A lysine on one helix of the target stood at the centre of this site, with tyrosines to one side and a histidine to the other. The target was the response regulator PleD from Paeniclostridium sordellii, possibly a single domain of it, and the binder was an 86-residue helical minibinder. Every structure and binding effect described here was predicted by computation, and none was measured.

Target sequence: MTNLYNRKYLDYYMKKNKKHIVNNNISVILTDIDYFKNYNDSYGHIKGDKVIKEVANSIIENIKNYGIAIRYGGEEIVIVLPNTNIDEAKIIANKIQSSISEKNIEHKHSNVSDKLTISMGVYSKVYLYNDNIYSIIDNADKALYKAKSNGKNRYEIH

Starting binder: DETFLDQLREGYESTNPRYRAFYRRFFAEHRAVIETGDDDAIFEAWQAFVDANWDDYLAAEKEVVEENFGGPPAGVEFHLLLFRNR

Backbone model:
């Protein structure tokens, strides 16, 4: 029910735009909703689905024409930003964090805040001809893990 | 190793009629550069062709995205614009 694309589209997007992407900076931001299982257990899956949609909309609004957002897992959203360096990706990550904070979504069963928060992992590199986008996402996942380990409600960089 | 021309041939053979027609028009109008086999020159010609025919290209892409991925058509033009006017 989100306006997000899937992994199949990610494969299409990367193949179609390879000539534009190769030898340029690419950034990936992997997002995860903090304590989302607790949210669903407390508020029900209908409200949980609405929350995923609201988070997805905040992401889409803040990435605009800089990239795409892919629903990567149940509550995981990957953001792929071609021609985007680490400093630009950090600005986008901050805007997404602020946008979600401004929605002021109640989460009484989070151990981080009384509001819904997200954690994000950021990774950037120059995309080489033989690179694989999934390897780049794996590096963003390492940063996401660090964000969660450091207290959630933040982004980290790998 | 897949060339850019190899990628364009996939569109030429697409099962989607609008998408296929757009690519086949490119081949028909750019035979000379395609025959050179110069992948960079072909890519530059393609970019110019897409820019000159943006509305047709976008309509074709929206159909393929809707058919194969179920996504909203509006999302397609946002990420395609990334490479046109960044």
């Amino acid at each position: 029910m989100t306006n997000l694309y899937n992994r199949k589209y990610l494969d299409y997007y990367m193949k179609k735009n390879k000539k534009h992407i190769v030898n340029n900076n690419i950034s990936v931001i992997l997002t995860d909703i903090d304590y989302f299982k607790n949210y669903n257990d407390s508020y029900g899956h209908i409200k949980g689905d609405k929350v995923i949609k609201e988070v997805a909309n905040s992401i889409i609004e803040n990435i605009k024409n800089y990239g795409i957002a892919i629903r990567y897992g149940g509550e995981e959203i990957v953001i792929v930003l071609p021609n985007t360096n680490i400093d630009e990706a950090k600005i986008i990550a901050n805007k997404i964090q602020s946008s979600i904070s401004e929605k002021n979504i109640e989460h009484k069963h989070s151990n981080v805040s009384d509001k819904l928060t997200i954690s994000m992992g950021v990774y950037s590199k120059v995309y080489l001809y033989n690179d694989n986008i999934y390897s780049i996402i794996d590096n963003a996942d390492k940063a996401l893990y660090k964000a969660k380990s450091n207290g959630k409600n933040r982004y980290e960089i790998h | 190793d897949e060339t850019f021309l190899d990628q364009l041939r996939e569109g030429y053979e697409s099962t989607n009629p609008r998408y296929r027609a757009f690519y086949r028009r490119f081949f028909a109008e750019h035979r000379a550069v395609i025959e050179t086999g110069d992948d960079d020159a072909i890519f530059e010609a393609w970019q110019a062709f897409v820019d000159a025919n943006w509305d047709d290209y976008l309509a074709a892409e929206k159909e393929v995205v809707e058919e194969n991925f179920g996504g909203p058509p509006a999302g397609v033009e946002f990420h395609l614009l990334l490479f046109r006017n960044r």

In the starting model, the binder's Y19, Y23 and Y57 hydrogen-bonded to that lysine, K16, and its E61 formed a salt bridge with it. Binder helix 4 lay against the target's Y5, Y9 and Y12, while helix 5 reached from Y5 to H20 and P82. Each mutant was made from, and compared with, the parent sequence, meaning the best design up to that point.

## Mutant 1: G75L/F78Y

G75L/F78Y was predicted to tighten the binder's hold on the target. Both positions lay in helix 5, where G75 had only grazed the target's Y5, and F78 its K64 and N65. The leucine packed against N3, Y5 and I60, and the tyrosine settled onto K64 and N65, although the binder's R86 lost contact with Y66 and P82. Filling empty space probably helped, but the credit could not be divided. This mutant became the parent sequence.

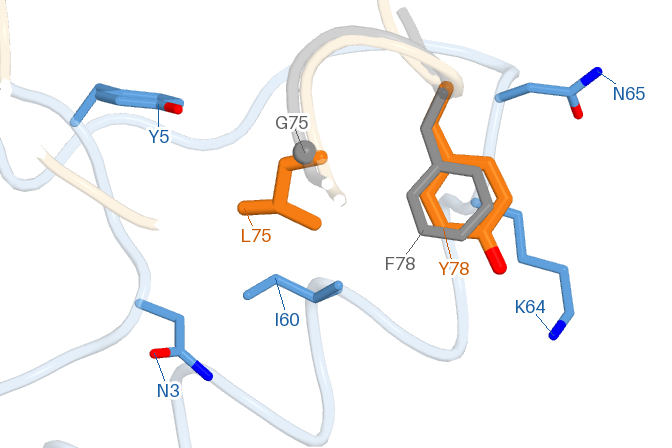
G75L/F78Y beside the target's N3, Y5, I60, K64 and N65, with old side chains in gray, new ones in orange and target residues in blue. In every panel, a dashed line is a polar contact in that particular model; only those that persist from model to model count as bonds in the text.

## Mutant 2: Y19I/F69W

Under Y19I/F69W, the modelled interface became far weaker, and the binder could not be placed reliably. Y19, in helix 2, had hydrogen-bonded to the target's K16, which an isoleucine side chain cannot do. F69, in helix 4, had nestled among the target's Y5, K8, Y9 and Y12, where tryptophan may have been too bulky. Either mutation could have been responsible, and neither was kept.

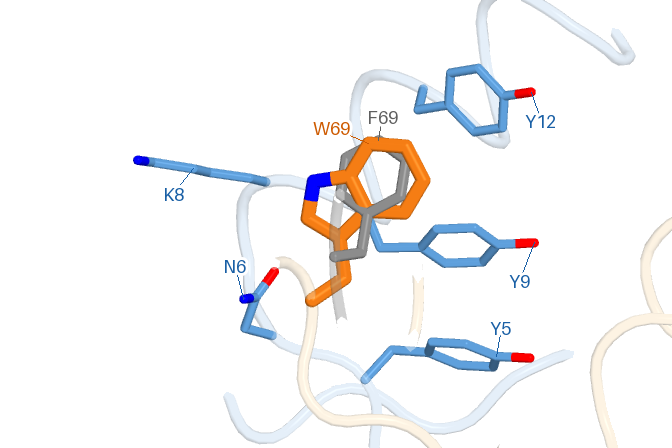
F69W among the target's Y5, K8, Y9 and Y12.

## Mutant 3: E2G/R86F

Predicted affinity after E2G/R86F stood far below that of the parent sequence. Near the binder's two ends, E2 had brushed the target's K15 and R86 its N83. G2 made a backbone hydrogen bond to Y129 and F86 packed on H20 and N83, while the binder's L75 left N3. These contacts did not explain so large a drop. The pair was discarded.

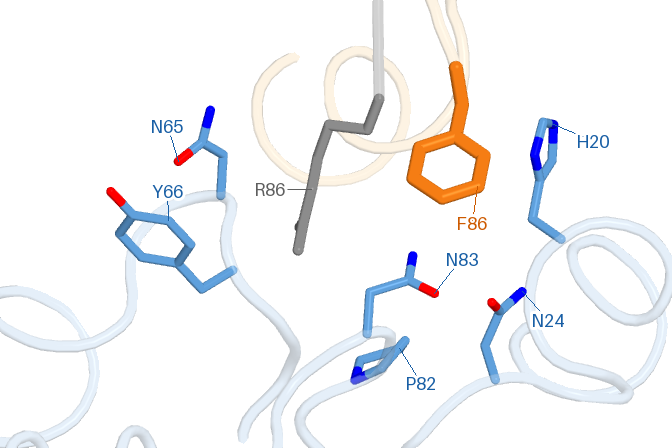
R86F near the target's H20, Y66, P82 and N83.

## Mutant 4: E61F/F83A

With E61F/F83A, the binder was expected to bind much more loosely, and its position became uncertain. E61, in helix 4, had hydrogen-bonded to the target's Y12 and paired with the charge of K16, and phenylalanine can do neither. F83, in helix 5, had covered the target's Y13, N17, H20, I21 and P82, far more than alanine can reach. Both losses were plausible causes, and the parent sequence stayed.

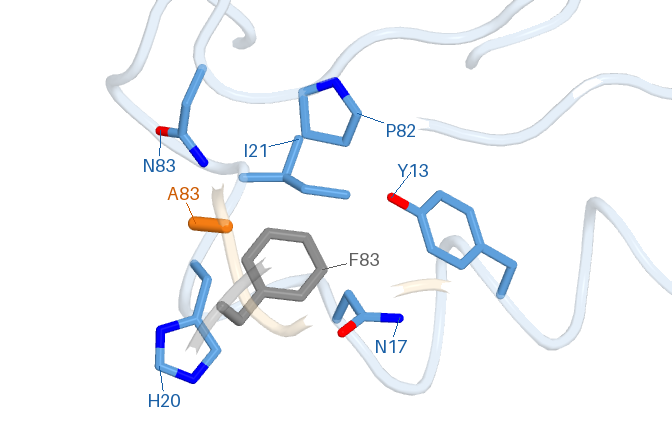
F83A facing the target's Y13, N17, H20, I21 and P82.

## Mutant 5: Q47Y

Q47Y left the predicted hold looser than in the parent sequence. The glutamine in helix 3 had scarcely reached the target's H20, whereas the tyrosine packed against it. Elsewhere, the binder's R86 gained packing on N83 and L75 lost it on N3. The contacts gave no clear cause, but added packing on H20 was evidently no guarantee of improvement. The mutation was dropped.

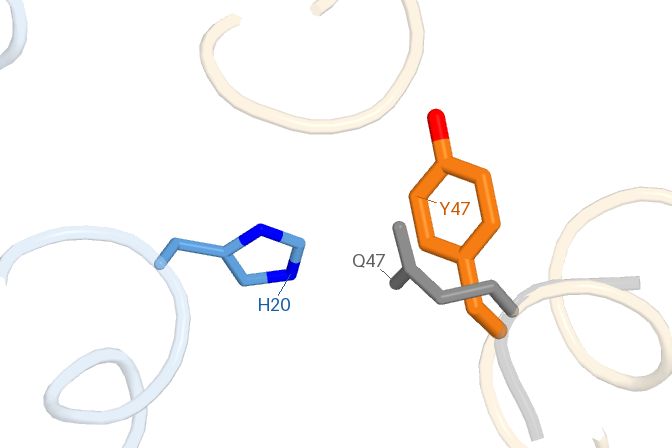
Q47Y next to the target's H20.

## Mutant 6: F43R/P72T

F43R/P72T made the computed interface much weaker, leaving no dependable binding mode. F43, in helix 3, had rested on the target's K19 and H20, so arginine may have brought positive charge too near that lysine. P72, in the loop before helix 5, had packed on the target's N3 and Y5 and made a backbone hydrogen bond to Y5. Its share of the damage was unknown, and both mutations were set aside.

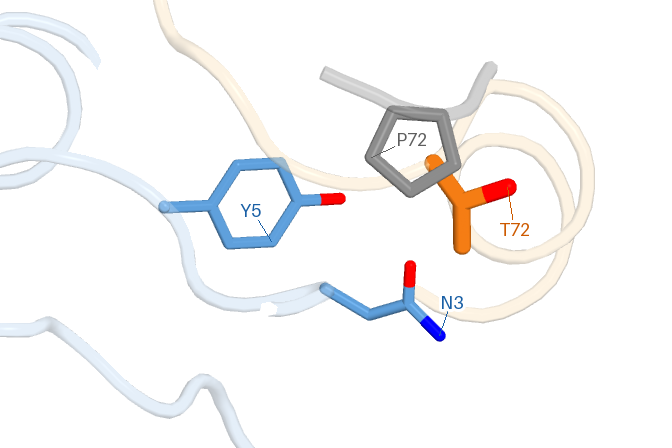
P72T beside the target's N3 and Y5.

## Mutant 7: E61Y/V76E

After E61Y/V76E, modelled affinity fell well below that of the parent sequence, with no trustworthy placement of the binder. Tyrosine, like phenylalanine before it, removed the negative charge facing the target's K16. V76, in helix 5, had only skimmed the target's Y5, and glutamate put a charge near that ring. Both poor results at position 61 suggested that the salt bridge mattered, though neither isolated it. The mutant was not kept.

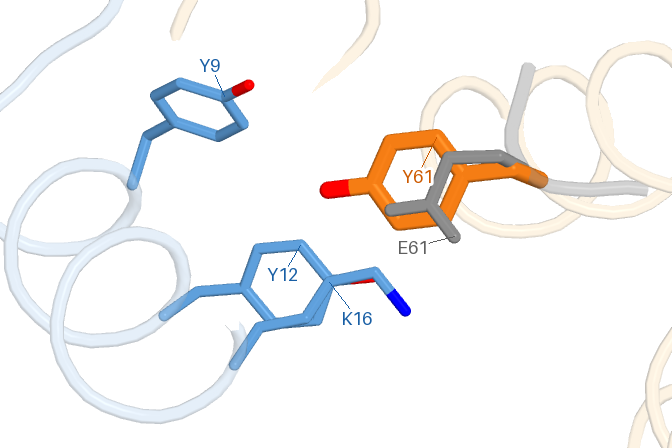
E61Y, with the mutant laid onto the earlier design's pose, near the target's Y9, Y12 and K16.

## Mutant 8: H79P

The H79P mutant was predicted to bind more loosely than the parent sequence. H79 had packed on the target's Y5, Y9 and I68 and hydrogen-bonded to Y9, whereas proline made only glancing contact with Y9, G67 and I68. The binder's V65 and L75 also left Y5, and P72 left N3, though D1 reached Y129. Besides removing a polar ring, proline probably distorted helix 5. The histidine was retained.

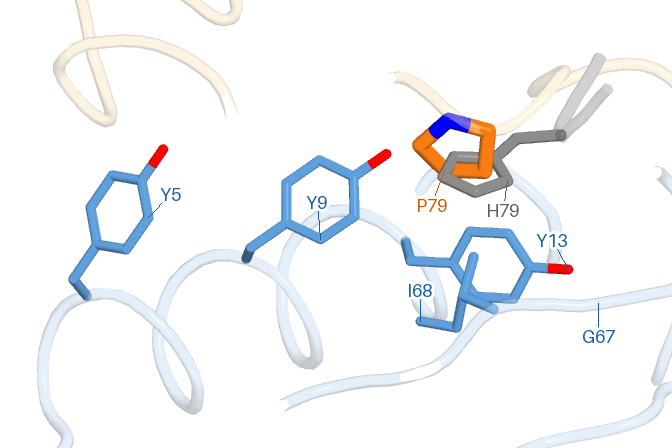
H79P facing the target's Y5, Y9, G67 and I68.

## Mutant 9: Y57Q/F83M

Y57Q/F83M greatly loosened the binder's computed grip. Glutamine in helix 4 did not reproduce the hydrogen bond from Y57 to the target's K16, and the binder's Y23 lost its bond to that lysine too. M83 kept the packing on N17, H20 and P82 but gave up Y13 and I21. Thinner contact at either patch could have explained the result, and the pair was rejected.

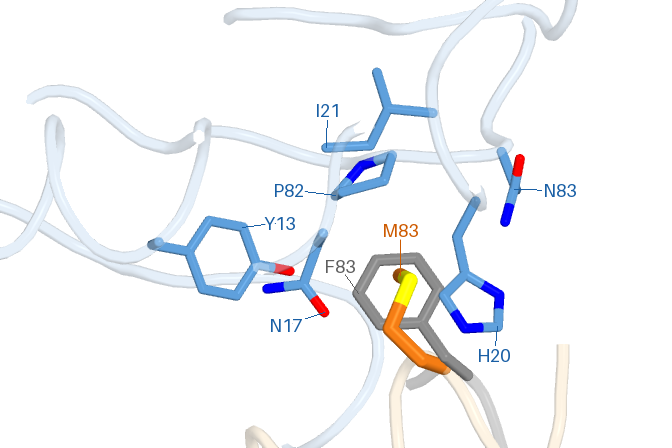
F83M against the target's Y13, N17, H20, I21 and P82.

## Mutant 10: F83W

Under F83W, the predicted interface became stronger. Tryptophan kept the packing on the target's N17, H20, I21 and P82 and added a hydrogen bond to N17, while contact with Y13 lapsed and the binder's L75 left N3. As a lone mutation, it earned the credit. A broad ring with an NH donor seemed to suit this partly polar patch, consistent with the poor showing of the mutants carrying alanine or methionine. F83W joined the parent sequence.

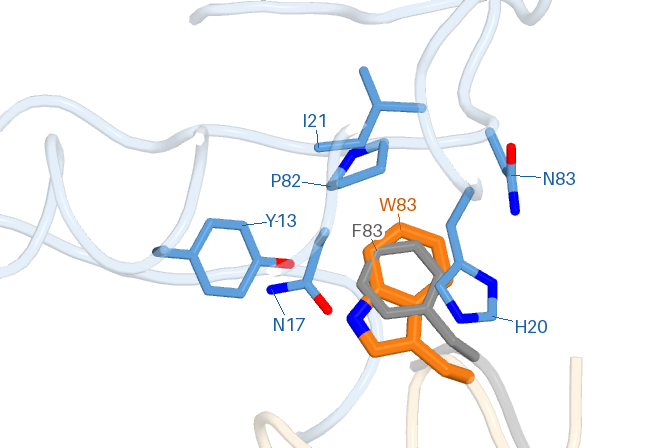
F83W against the target's Y13, N17, H20, I21 and P82.

## Mutant 11: A74E/L81R

Expected affinity after A74E/L81R was about level with that of the parent sequence. Both positions lay in helix 5, and neither residue at 74 engaged the target consistently. L81 had just touched the target's N65, whereas arginine packed on it and hydrogen-bonded to its backbone. Elsewhere, the binder's H79 and L82 gained contacts while V65, G70 and W83 lost some. Gains and losses may have cancelled, and the parent sequence was unchanged.

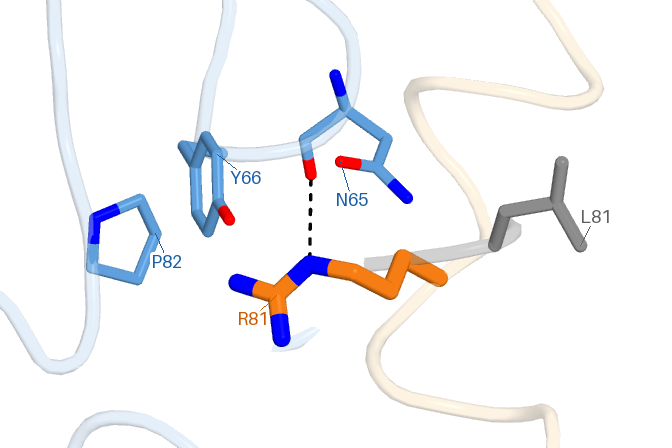
L81R near the target's N65, Y66 and P82.

## Mutant 12: Q47K/P73V

With Q47K/P73V, the binder was modelled as binding more tightly. K47 packed on the target's H20, as Q47 had by this stage. At the start of helix 5, P73 had been in faint contact with the target's Y5, and valine made a backbone hydrogen bond to it. Unlike proline, valine has a backbone NH to donate, which may have helped, although neither mutation was tested alone. Both were carried forward.

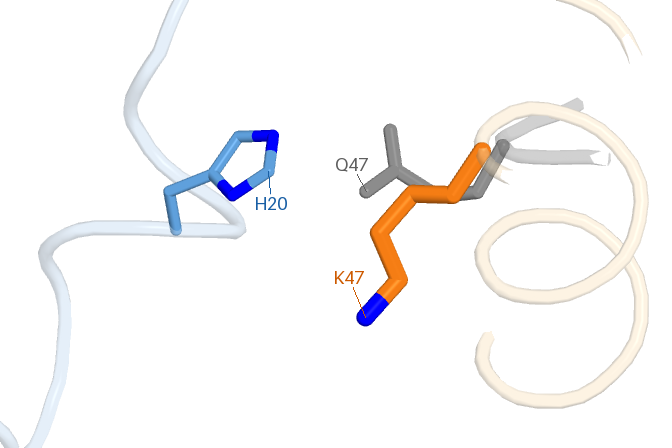
Q47K next to the target's H20.

## Mutant 13: Q7V/L81I

Q7V/L81I left the predicted hold far looser. Q7, in helix 1, had packed on the target's K16 and hydrogen-bonded to its backbone, whereas the short, nonpolar valine only brushed K15 and K16. I81 lost the packing on N65. The binder's G70 and V73 also lost their bonds to Y5, and L82 left Y66. New contacts from E10 to K15 and Y19 to Y12 apparently did not compensate, and the mutant was discarded.

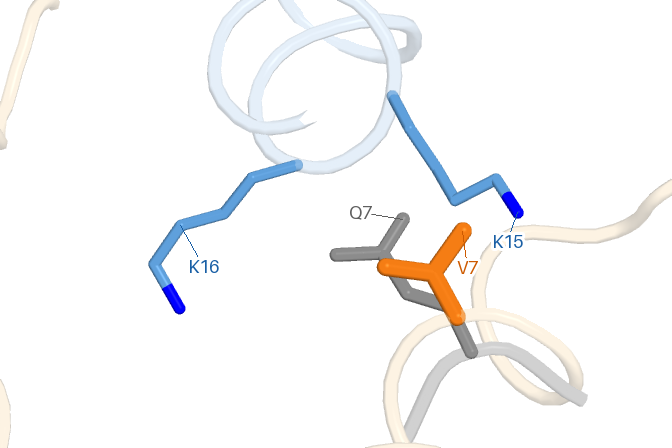
Q7V beside the target's K15 and K16.

## Mutant 14: P72N/V73I

Under P72N/V73I, the computed interface was neither appreciably stronger nor weaker. N72 preserved the packing on the target's N3 and the backbone hydrogen bond to Y5, but no longer packed on Y5. I73 lost its own bond to Y5 and hardly touched it. Proline at 72 was therefore replaceable, and the bond from position 73 appeared dispensable in this setting. The parent sequence stayed.

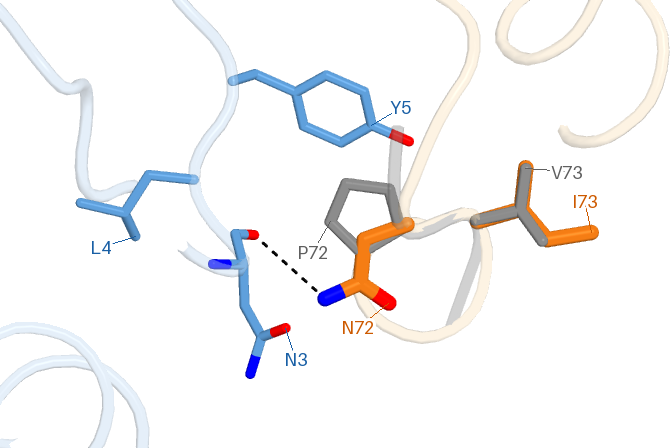
P72N/V73I alongside the target's N3, L4 and Y5.

## Mutant 15: Y23H/Y57R

Predicted affinity after Y23H/Y57R sank far below that of the parent sequence. Both tyrosines had hydrogen-bonded to the target's K16. The shorter H23, in helix 2, made no lasting contact, and R57 set a positive charge close to the lysine, probably repelling it. The binder's K47 also left H20, and G70 and V73 lost their bonds to Y5, though V64 gained packing on Y12. Neither mutation was kept.

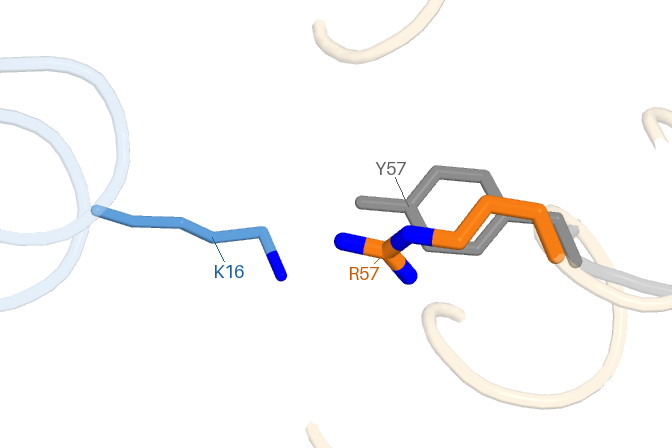
Y57R close to the target's K16.

## Mutant 16: D40E/P72L

The D40E/P72L mutant was expected to bind much more loosely than the parent sequence. E40, in helix 3, kept the salt bridge that D40 had made with the target's K19. L72, however, lost hold of N3 and Y5, while the binder's V65 and V73 lost contact with Y5 and Y78 left K64. This pointed to leucine unsettling a loop that had tolerated asparagine, although D40E could not be cleared. The pair was dropped.

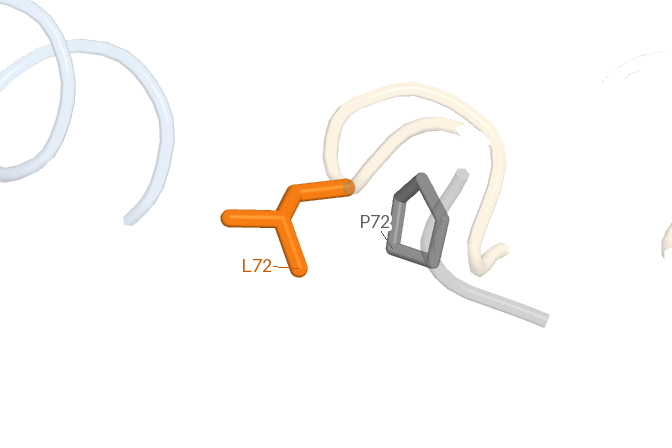
P72L, with the old binder laid onto the new pose and no target residue close enough to be drawn.

## What the predictions favored

The best design overall was mutant 12, which carried Q47K, P73V, G75L, F78Y and F83W. Its interface was modelled with confidence, and it was predicted to bind far better than the starting binder.

Final binder: DETFLDQLREGYESTNPRYRAFYRRFFAEHRAVIETGDDDAIFEAWKAFVDANWDDYLAAEKEVVEENFGGPVALVEYHLLLWRNR

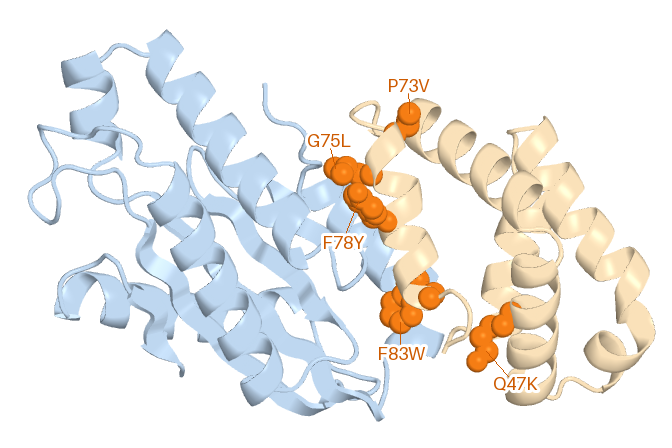
The final complex, with the target in pale blue, the binder in pale orange and side chains that differ from the start as orange spheres.

Around the target's K16, the predictions favored an acid at binder position 61, tyrosine hydroxyls at 19, 23 and 57, and glutamine at 7 to reach the backbone. Every mutant that altered this group fared far worse, though each carried a second mutation. The best design also met the target's K15 and K19 with the acidic E10, D39 and D40, and laid F43 across K19 and H20.

The target's Y5, Y9 and Y12 were best served by the nonpolar V65 and F69, the polar ring of H79, and a loop whose backbone could bond to Y5, with proline or asparagine at 72. Along helix 5, the models favored leucine at 75 together with tyrosine at 78, facing the target's I60, K64 and N65. The clearest single preference was tryptophan at 83, which combined broad packing with a hydrogen bond to the target's N17.

The predictions argued against proline at binder position 79 and tyrosine at 47. Less directly, they also disfavored positive charge beside the target's K16 or K19, loss of the acid at 61, leucine or threonine at 72, and smaller side chains at 83.